Optimising a nanobody against a DUF6398 domain protein: a worked series of substitutions

The target is a DUF6398 domain-containing protein from Bacillales; the sequence used may be only one domain of it. The binder is a nanobody of 112 residues, numbered sequentially along the chain. Structures and outcomes alike were computed, not measured, so whether any of these designs really binds is unknown.

Target sequence: MKDPKMLEKKEQLLQLVRGFCQEYLDEDYGQLSCKMVEKLGRKRTVPFMSGKLEIWAAGIIHAIGTINFLFDKSFEPYVSVHDICEYYGAAQSTTSQKSKLLRDMFKMGHFGGEFATQVSEQNNPFNKLISVNGIIVSDDFFEK

Starting nanobody: EVQLVESGGGLVQAGGSLRLSCVASGITVSDHIMAWYRQPPGNERDWVATIDKDEIFYADSVKGRFTVSRDNAKNTLYLQMNSLEPEDTATYYCWDQDNGIWGQGTLVTVSS

Predicted starting complex, target first:
């Protein structure tokens, strides 16, 4: 039986990440952010049941952004870390800590994993190295 | 708040070596995706190398000659440059990908 409070918090977090992505980013970021929320909600101990949902949302956007070069002005789309933090009312240090936790949890790297955007896949300077070296990022090993 | 300060650049003859340093404040370098870039005179910045935790990646043009390392106690990223060529002449920059922050750069000139 699913916890009604967890389902409520999950829906709120989905709306928070969609809001930023729809306003400042794109559909690709929106889909990836929602995917991460759904994966968090399937864990035995659901992480977003504690702490502020805005901080989780900021961390999710920052985590996905970091591996997709969101903070590099030479890539599109571009937003700053400050823009994310201001939107959610979150401190930059708190956002960075949550982002790092999420990137470790999902083993996020630069190499075309399940949270890579289409634009990042086309423009990532590491794509040539990944193709030549045959490095495959493990997609879906999640402990339940 | 976050600052990256590069040093160690200078004039060196072809075939020589230099070690660049990037001292960070406001972050812990081992926790961030860090990179070296370079900007040859009159050109755009080119990627040189990236370190992400225990993984280090190099551009083809420097592979085998340059080595990235880290000293966590000093919160410092290093670029050891060996077998330098005139084409390596550039301003070298440290980059914190997590924050989108560049250092001020350090000039390396390789003379023939």
């Amino acid at each position: 039986m699913k916890d009604p409070k967890m389902l409520e918090k999950k829906e709120q977090l989905l709306q928070l990440v969609r809001g930023f992505c729809q306003e400042y980013l794109d559909e690709d970021y929106g889909q990836l952010s929602c995917k991460m929320v759904e994966k968090l909600g399937r864990k035995r101990t659901v992480p977003f049941m504690s702490g502020k949902l805005e901080i989780w949302a900021a961390g999710i956007i920052h985590a996905i952004g970091t591996i997709n070069f969101l903070f590099d002005k030479s890539f599109e789309p571009y937003v700053s870390v400050h823009d994310i933090c201001e939107y959610y009312g979150a401190a930059q240090s708190t956002t960075s800590q949550k982002s790092k936790l999420l990137r470790d949890m999902f083993k996020m790297g630069h190499f075309g994993g399940e949270f890579a955007t289409q634009v990042s896949e086309q423009n990532n300077p590491f794509n040539k190295l990944i193709s030549v070296n045959g490095i495959i990022v493990s997609d879906d090993f999640f402990e339940k | 708040e976050v600052q990256l300060v590069e040093s160690g650049g200078g004039l060196v003859q072809a075939g020589g070596s230099l070690r660049l340093s990037c001292v960070a404040s406001g972050i812990t370098v081992s926790d961030h995706i860090m990179a070296w870039y370079r900007q040859p005179p009159g050109n755009e910045r080119d990627w040189v190398a990236t370190i992400d935790k225990d993984e280090i990646f190099y551009a083809d043009s420097v592979k085998g000659r340059f080595t990235v390392s880290r000293d966590n106690a000093k919160n410092t990223l290093y670029l050891q440059m060996n077998s330098l060529e005139p084409e390596d002449t550039a301003t070298y920059y440290c980059w914190d990908q997590d924050n989108g922050i560049w250092g001020q750069g350090t000039l390396v000139t390789v003379s023939s």

The site on the target combines helices and loops. The helices supply His62, Thr66, Ile67, Val81 and a charged group, Lys100, Arg103 and Asp104. The loops supply Phe69, Phe71, Asp72, Met108, Gly109, His110, Pro125 and Phe126. It therefore offers positive charge beside aromatic and greasy surface.

In the starting model, binder Asp98 in CDR3 formed a salt bridge with target Arg103, and its backbone hydrogen-bonded to His62. Binder Gln97 hydrogen-bonded to the backbone of Thr66, Trp95 lay against Asp72, and Lys53 in CDR2 formed a salt bridge with Asp104. Each trial below was built on the running best and compared with it.

1. Consider Asp31 to Ser in CDR1 together with Asn99 to Asp in CDR3. Asp31 had packed against target Lys100, and Asn99 had hydrogen-bonded to Gln92. The pair was predicted to improve binding, and both substitutions were carried forward. Ser31 kept only a slight contact with Lys100, while Asp99 lightly met Phe71, Val81, Gln92 and Ser96. The listed contacts weakened, so they do not explain the gain, and the two effects cannot be separated.

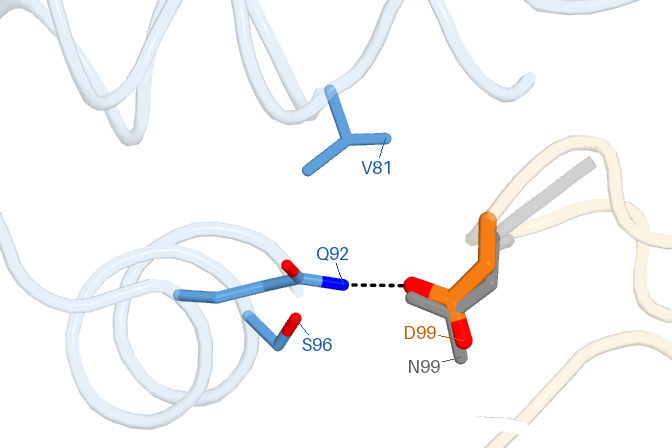
Asn99 to Asp, with the old side chain in gray, the new one in orange and target residues Val81, Gln92 and Ser96 in blue. Here and below, any dashes link polar atoms that lie close in one sampled model; the text follows the consensus of the predictions, so the two can differ.

2. The next substitution was Asp99 to Ser in CDR3, replacing a residue that made only light contact with Phe71, Val81, Gln92 and Ser96. Under this variant, interaction with the target was predicted to be strongly disfavoured, and the running best stood. The model no longer placed the binder with confidence. Serine is smaller and uncharged, but such light contacts do not account for so large a loss.

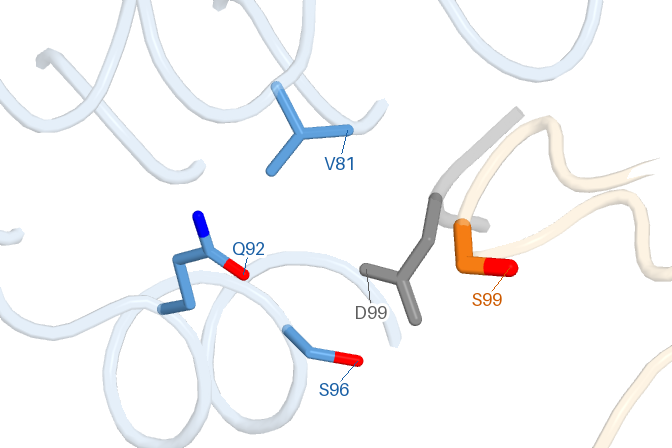
Asp99 to Ser beside target residues Val81, Gln92 and Ser96.

3. This trial paired Thr50 to Leu in CDR2 with Asp98 to Met in CDR3. Thr50 had packed on target Phe126; Asp98 had held Arg103 by a salt bridge and His62 through its backbone. In the double variant, predicted recognition of the target was far poorer, so neither substitution was kept. No reliable placement emerged. Methionine carries no charge to pair with Arg103, a likely part of the problem, though Leu50 may have contributed.

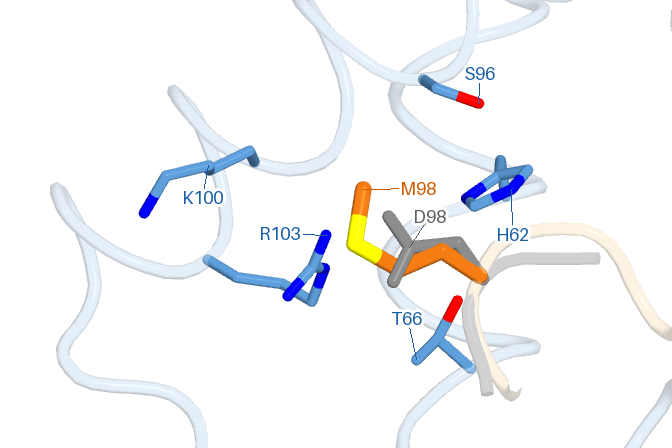
Asp98 to Met, with target residues His62, Thr66, Ser96, Lys100 and Arg103.

4. Consider Asp98 to Leu on its own, at the same CDR3 position with its salt bridge to Arg103 and backbone bond to His62. It was predicted to worsen binding greatly, and the running best was unchanged. The modelled complex lost its defined arrangement. With no second substitution to share the blame, the result suggests that a greasy side chain cannot stand in for the acid facing Arg103.

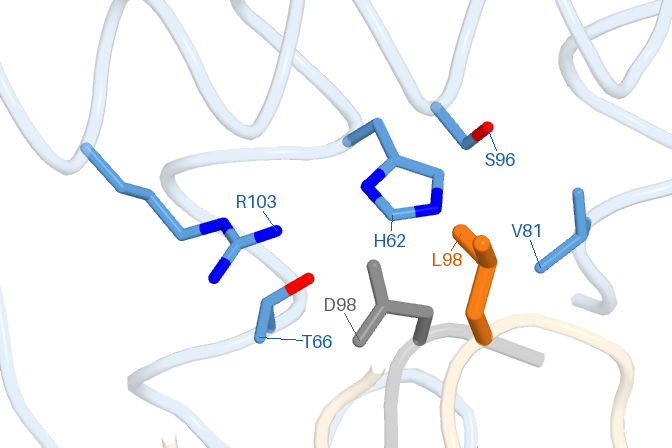
Asp98 to Leu, with target residues His62, Thr66, Val81, Ser96 and Arg103.

5. Here Asp98 to Trp was combined with Gly100 to Met, both in CDR3. Asp98 had the contacts just described, and Gly100 only brushed Phe71. Under the double variant, interaction with the target was predicted to be strongly disfavoured, and the running best stayed in place. The binder's position became uncertain. Tryptophan is bulky and lacks the acid's charge, which probably counted against it, but Met100 also added bulk and the shares are unknown.

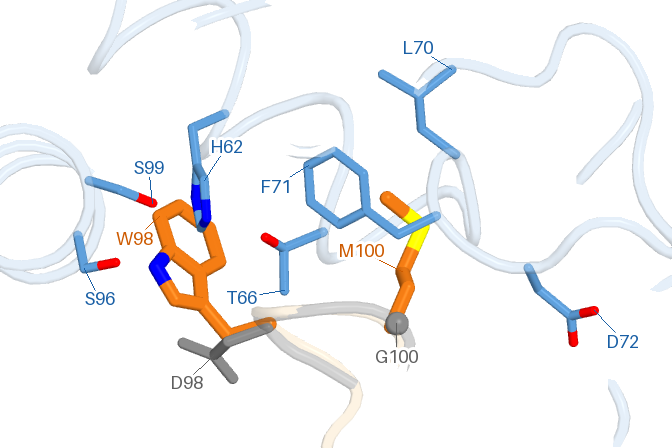
Asp98 to Trp and Gly100 to Met, laid onto the earlier design's pose, with target residues His62, Thr66, Leu70, Phe71, Asp72, Ser96 and Ser99.

6. Two CDR1 substitutions came together: Ser31 to Gln and Ile33 to Val. In the running best, Ser31 lightly touched Lys100, and Ile33 lightly touched Thr66 and Arg103. In this variant, predicted recognition of the target was far poorer, and both were dropped. The model could not settle on a pose. Glutamine is larger than serine and valine slightly smaller than isoleucine, yet the weak contacts do not explain the size of the drop.

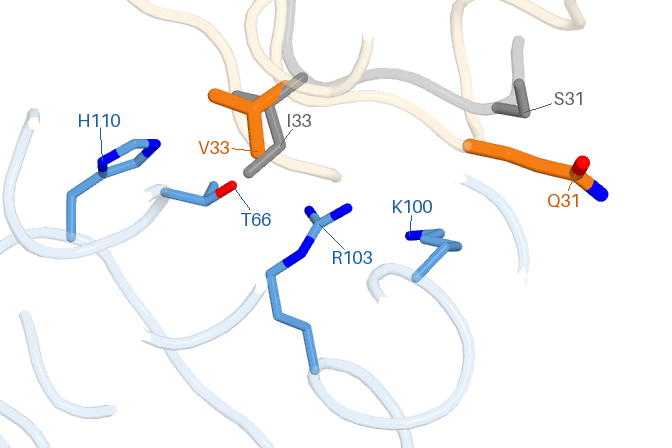
Ser31 to Gln and Ile33 to Val, with target residues Thr66, Lys100, Arg103 and His110.

7. Consider Trp95 to Phe in CDR3, where the tryptophan had packed against target Asp72. This single substitution was predicted to worsen binding greatly, and the running best kept its tryptophan. Confidence in the complex was lost. Phenylalanine is also aromatic but smaller, so the likely inference is that the full size of tryptophan matters here, not aromatic character alone.

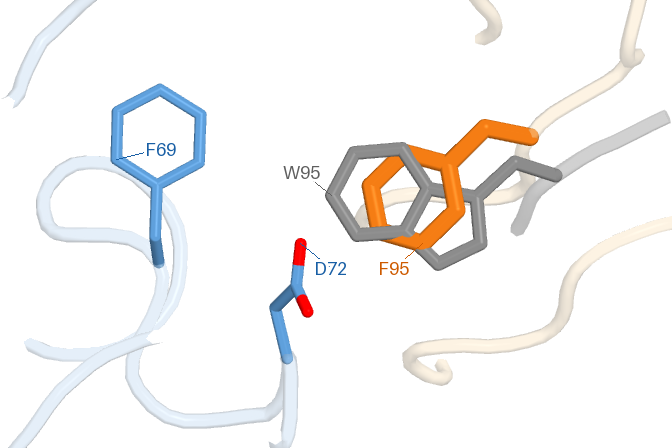
Trp95 to Phe, with target residues Phe69 and Asp72.

8. Neighbouring CDR3 residues changed together, Gln97 to Trp and Asp98 to Tyr. Gln97 had hydrogen-bonded to the backbone of Thr66 and packed on Phe69; Asp98 had its salt bridge to Arg103 and backbone bond to His62. Under this variant, interaction with the target was predicted to be strongly disfavoured, and neither was retained. No dependable interface was modelled. Tyrosine lacks the acid's charge and tryptophan lacks glutamine's amide, so either loss, or both, may be responsible.

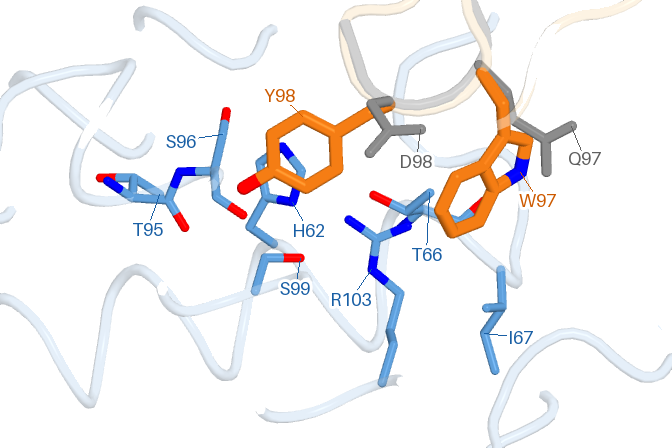
Gln97 to Trp and Asp98 to Tyr, laid onto the earlier design's pose, with target residues His62, Thr66, Ile67, Thr95, Ser96, Ser99 and Arg103.

9. This trial joined Ser31 to Lys in CDR1 with Asp52 to Met in CDR2. Ser31 lightly touched Lys100, and Asp52 lightly touched Gly109. In the double variant, predicted recognition of the target was far poorer, leaving the running best as it was. The pose was not trustworthy. Lys31 would bring positive charge towards the target's own Lys100, a plausible source of repulsion, but the part played by Met52 is unresolved.

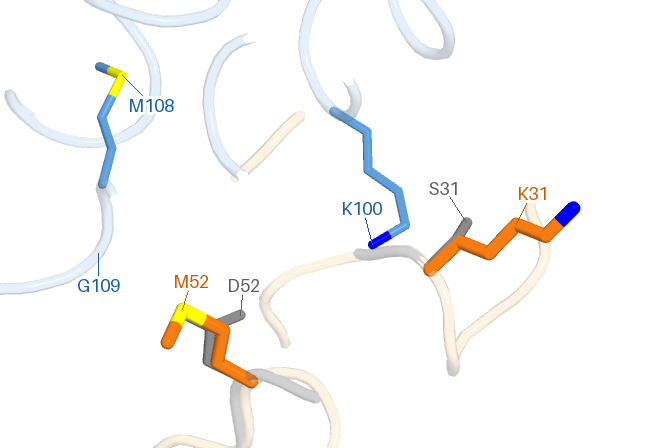
Ser31 to Lys and Asp52 to Met, laid onto the earlier design's pose, with target residues Lys100, Met108 and Gly109.

10. Consider Thr50 to Met in CDR2 with Gly100 to Pro in CDR3. Thr50 had packed on Phe126, and Gly100 had only brushed Phe71. The pair was predicted to worsen binding greatly, and the running best carried on without it. Again the binder had no well-defined seat. Methionine is larger than threonine and proline more rigid than glycine; either could disturb the fit, and this trial cannot say which did.

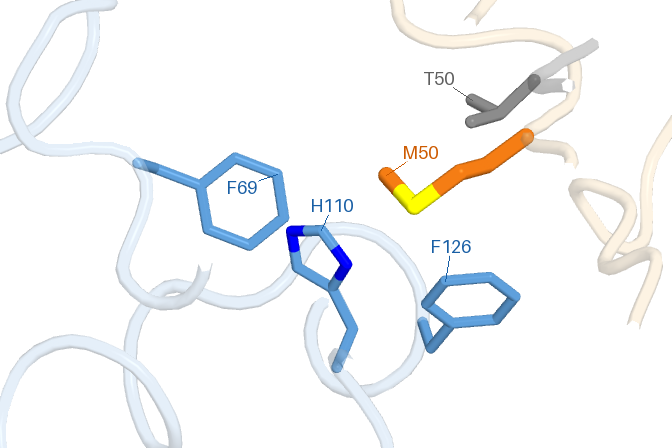
Thr50 to Met, with target residues Phe69, His110 and Phe126.

11. Gly100 to Ser was then tried alone, at the CDR3 position that grazed Phe71. Under this variant, interaction with the target was predicted to be strongly disfavoured, and glycine remained. The computed complex was no longer well determined. Serine is the smallest step up in this series at position 100, so the site may tolerate little beyond glycine, whether for space or for backbone freedom.

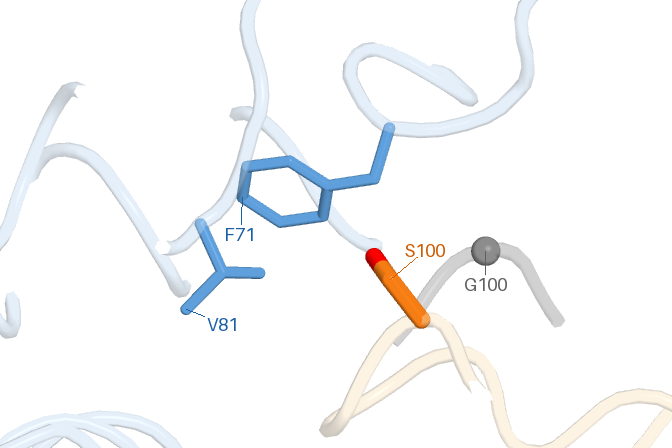
Gly100 to Ser, with target residues Phe71 and Val81.

12. His32 to Asn in CDR1 was paired with Asp98 to Glu in CDR3. His32 had no steady contact with the target, while Asp98 held Arg103 and His62 as before. In this variant, predicted recognition of the target was far better, and both substitutions were carried forward. Asn32 hydrogen-bonded to Lys100. Glu98 kept the backbone bond to His62, packed on Thr66 and Arg103, and formed salt bridges with both Lys100 and Arg103. The pose shifted, and Asp52 now hydrogen-bonded to and packed on His110. Glutamate keeps the negative charge on a longer side chain, which may help it serve two basic residues, though Asn32 shares any credit.

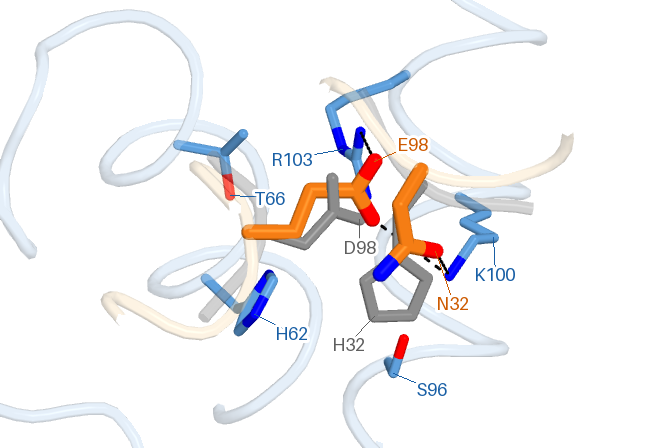
His32 to Asn and Asp98 to Glu, with target residues His62, Thr66, Ser96, Lys100 and Arg103.

13. Consider Asp52 to Ser in CDR2, which removed the side chain that had just gained its contacts with His110. It was predicted to improve binding, and Ser52 joined the running best. Ser52 only grazed Gly109 and His110, but the pose shifted again. Gln97 gained a hydrogen bond to the backbone of His110, Tyr37 packed on Pro125, and Thr50 moved from Phe126 to His110; Phe57 lost Phe111. The smaller, uncharged serine may have allowed this rearrangement.

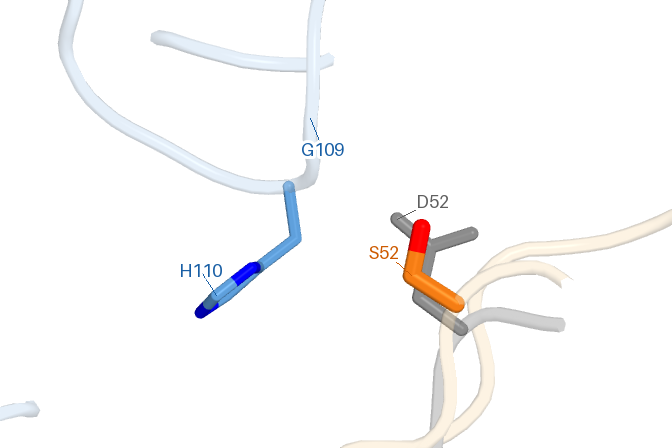
Asp52 to Ser, with target residues Gly109 and His110.

14. Asn32 to Ser in CDR1 came with Phe57 to Ile in CDR2. Asn32 had hydrogen-bonded to Lys100, and Phe57 had packed on His110. Under the double variant, interaction with the target was predicted to be strongly disfavoured, and the running best was kept. The placement lost its certainty. Serine is shorter than asparagine and isoleucine has no aromatic ring, so either contact may have suffered.

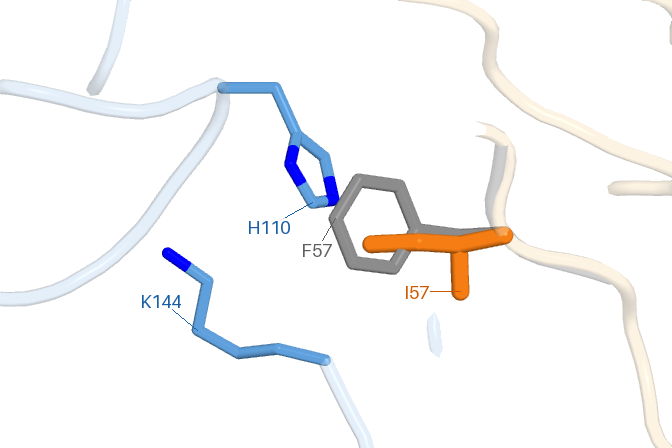
Phe57 to Ile, laid onto the earlier design's pose, with target residues His110 and Lys144.

15. Phe57 to Asp in CDR2 was combined with Glu98 to Gln in CDR3. Phe57 had packed on His110; Glu98 had made salt bridges with Lys100 and Arg103, packed on Thr66 and Arg103, and bonded to His62 through its backbone. In this variant, predicted recognition of the target was far poorer, and neither was adopted. The model offered no firm pose. Glutamine is close to glutamate in size but uncharged, so loss of the salt bridges is a likely factor, alongside loss of the aromatic ring at 57.

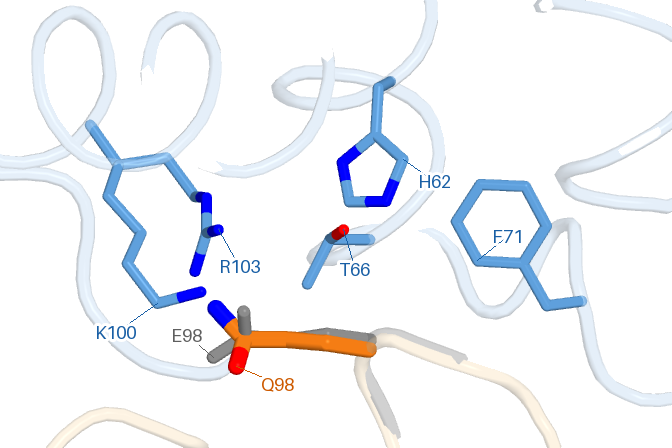
Glu98 to Gln, laid onto the earlier design's pose, with target residues His62, Thr66, Phe71, Lys100 and Arg103.

The overall best was the design from trial 13, predicted to be far better than the start. It carries Ser31, Asn32, Ser52, Glu98 and Asp99.

Best design: EVQLVESGGGLVQAGGSLRLSCVASGITVSSNIMAWYRQPPGNERDWVATISKDEIFYADSVKGRFTVSRDNAKNTLYLQMNSLEPEDTATYYCWDQEDGIWGQGTLVTVSS

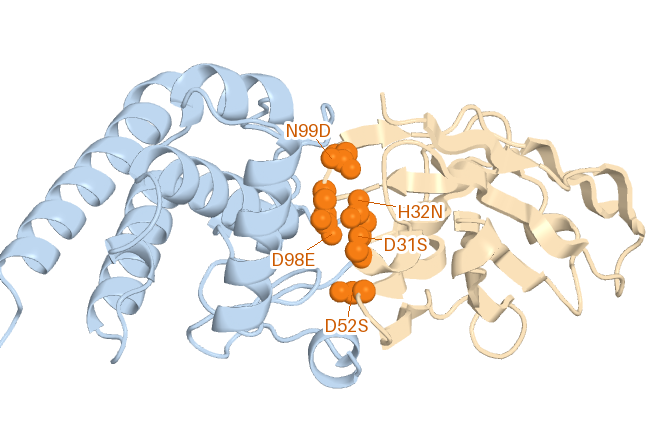
The whole final complex, with the target in pale blue, the binder in pale orange and the side chains that differ from the start as orange spheres.

What does this target want from a binder? The predictions favor, above all, an acid at position 98, facing Lys100 and Arg103. Aspartate served and glutamate sits in the best design, whereas every uncharged residue tried there failed, leucine on its own. Nearby, they favor tryptophan at 95 against Asp72, since phenylalanine alone was not enough, and glycine at 100, since even serine alone was costly. Aspartate at 99 was clearly preferred to serine, for reasons the contacts do not show.

Other preferences are less certain because the substitutions came in pairs. They are for glutamine at 97, bonding to the backbone of Thr66 and His110; an aromatic at 57 against His110; threonine at 50; and asparagine at 32, reaching Lys100. At 31, a small serine is in the best design, while glutamine and lysine appeared only in failed pairs. At 52, serine alone improved on aspartate, a reminder that a visible contact is not always worth keeping. Lys53, with its salt bridge to Asp104, and the framework residues Tyr37 and Trp47, on the Pro125 and Phe126 surface, also support the final model but were never varied.

The predictions therefore advise against neutralising the acid at 98, shrinking Trp95 or adding a side chain at 100. Placing positive charge near Lys100 also looks unwise, though that rests on a single paired trial.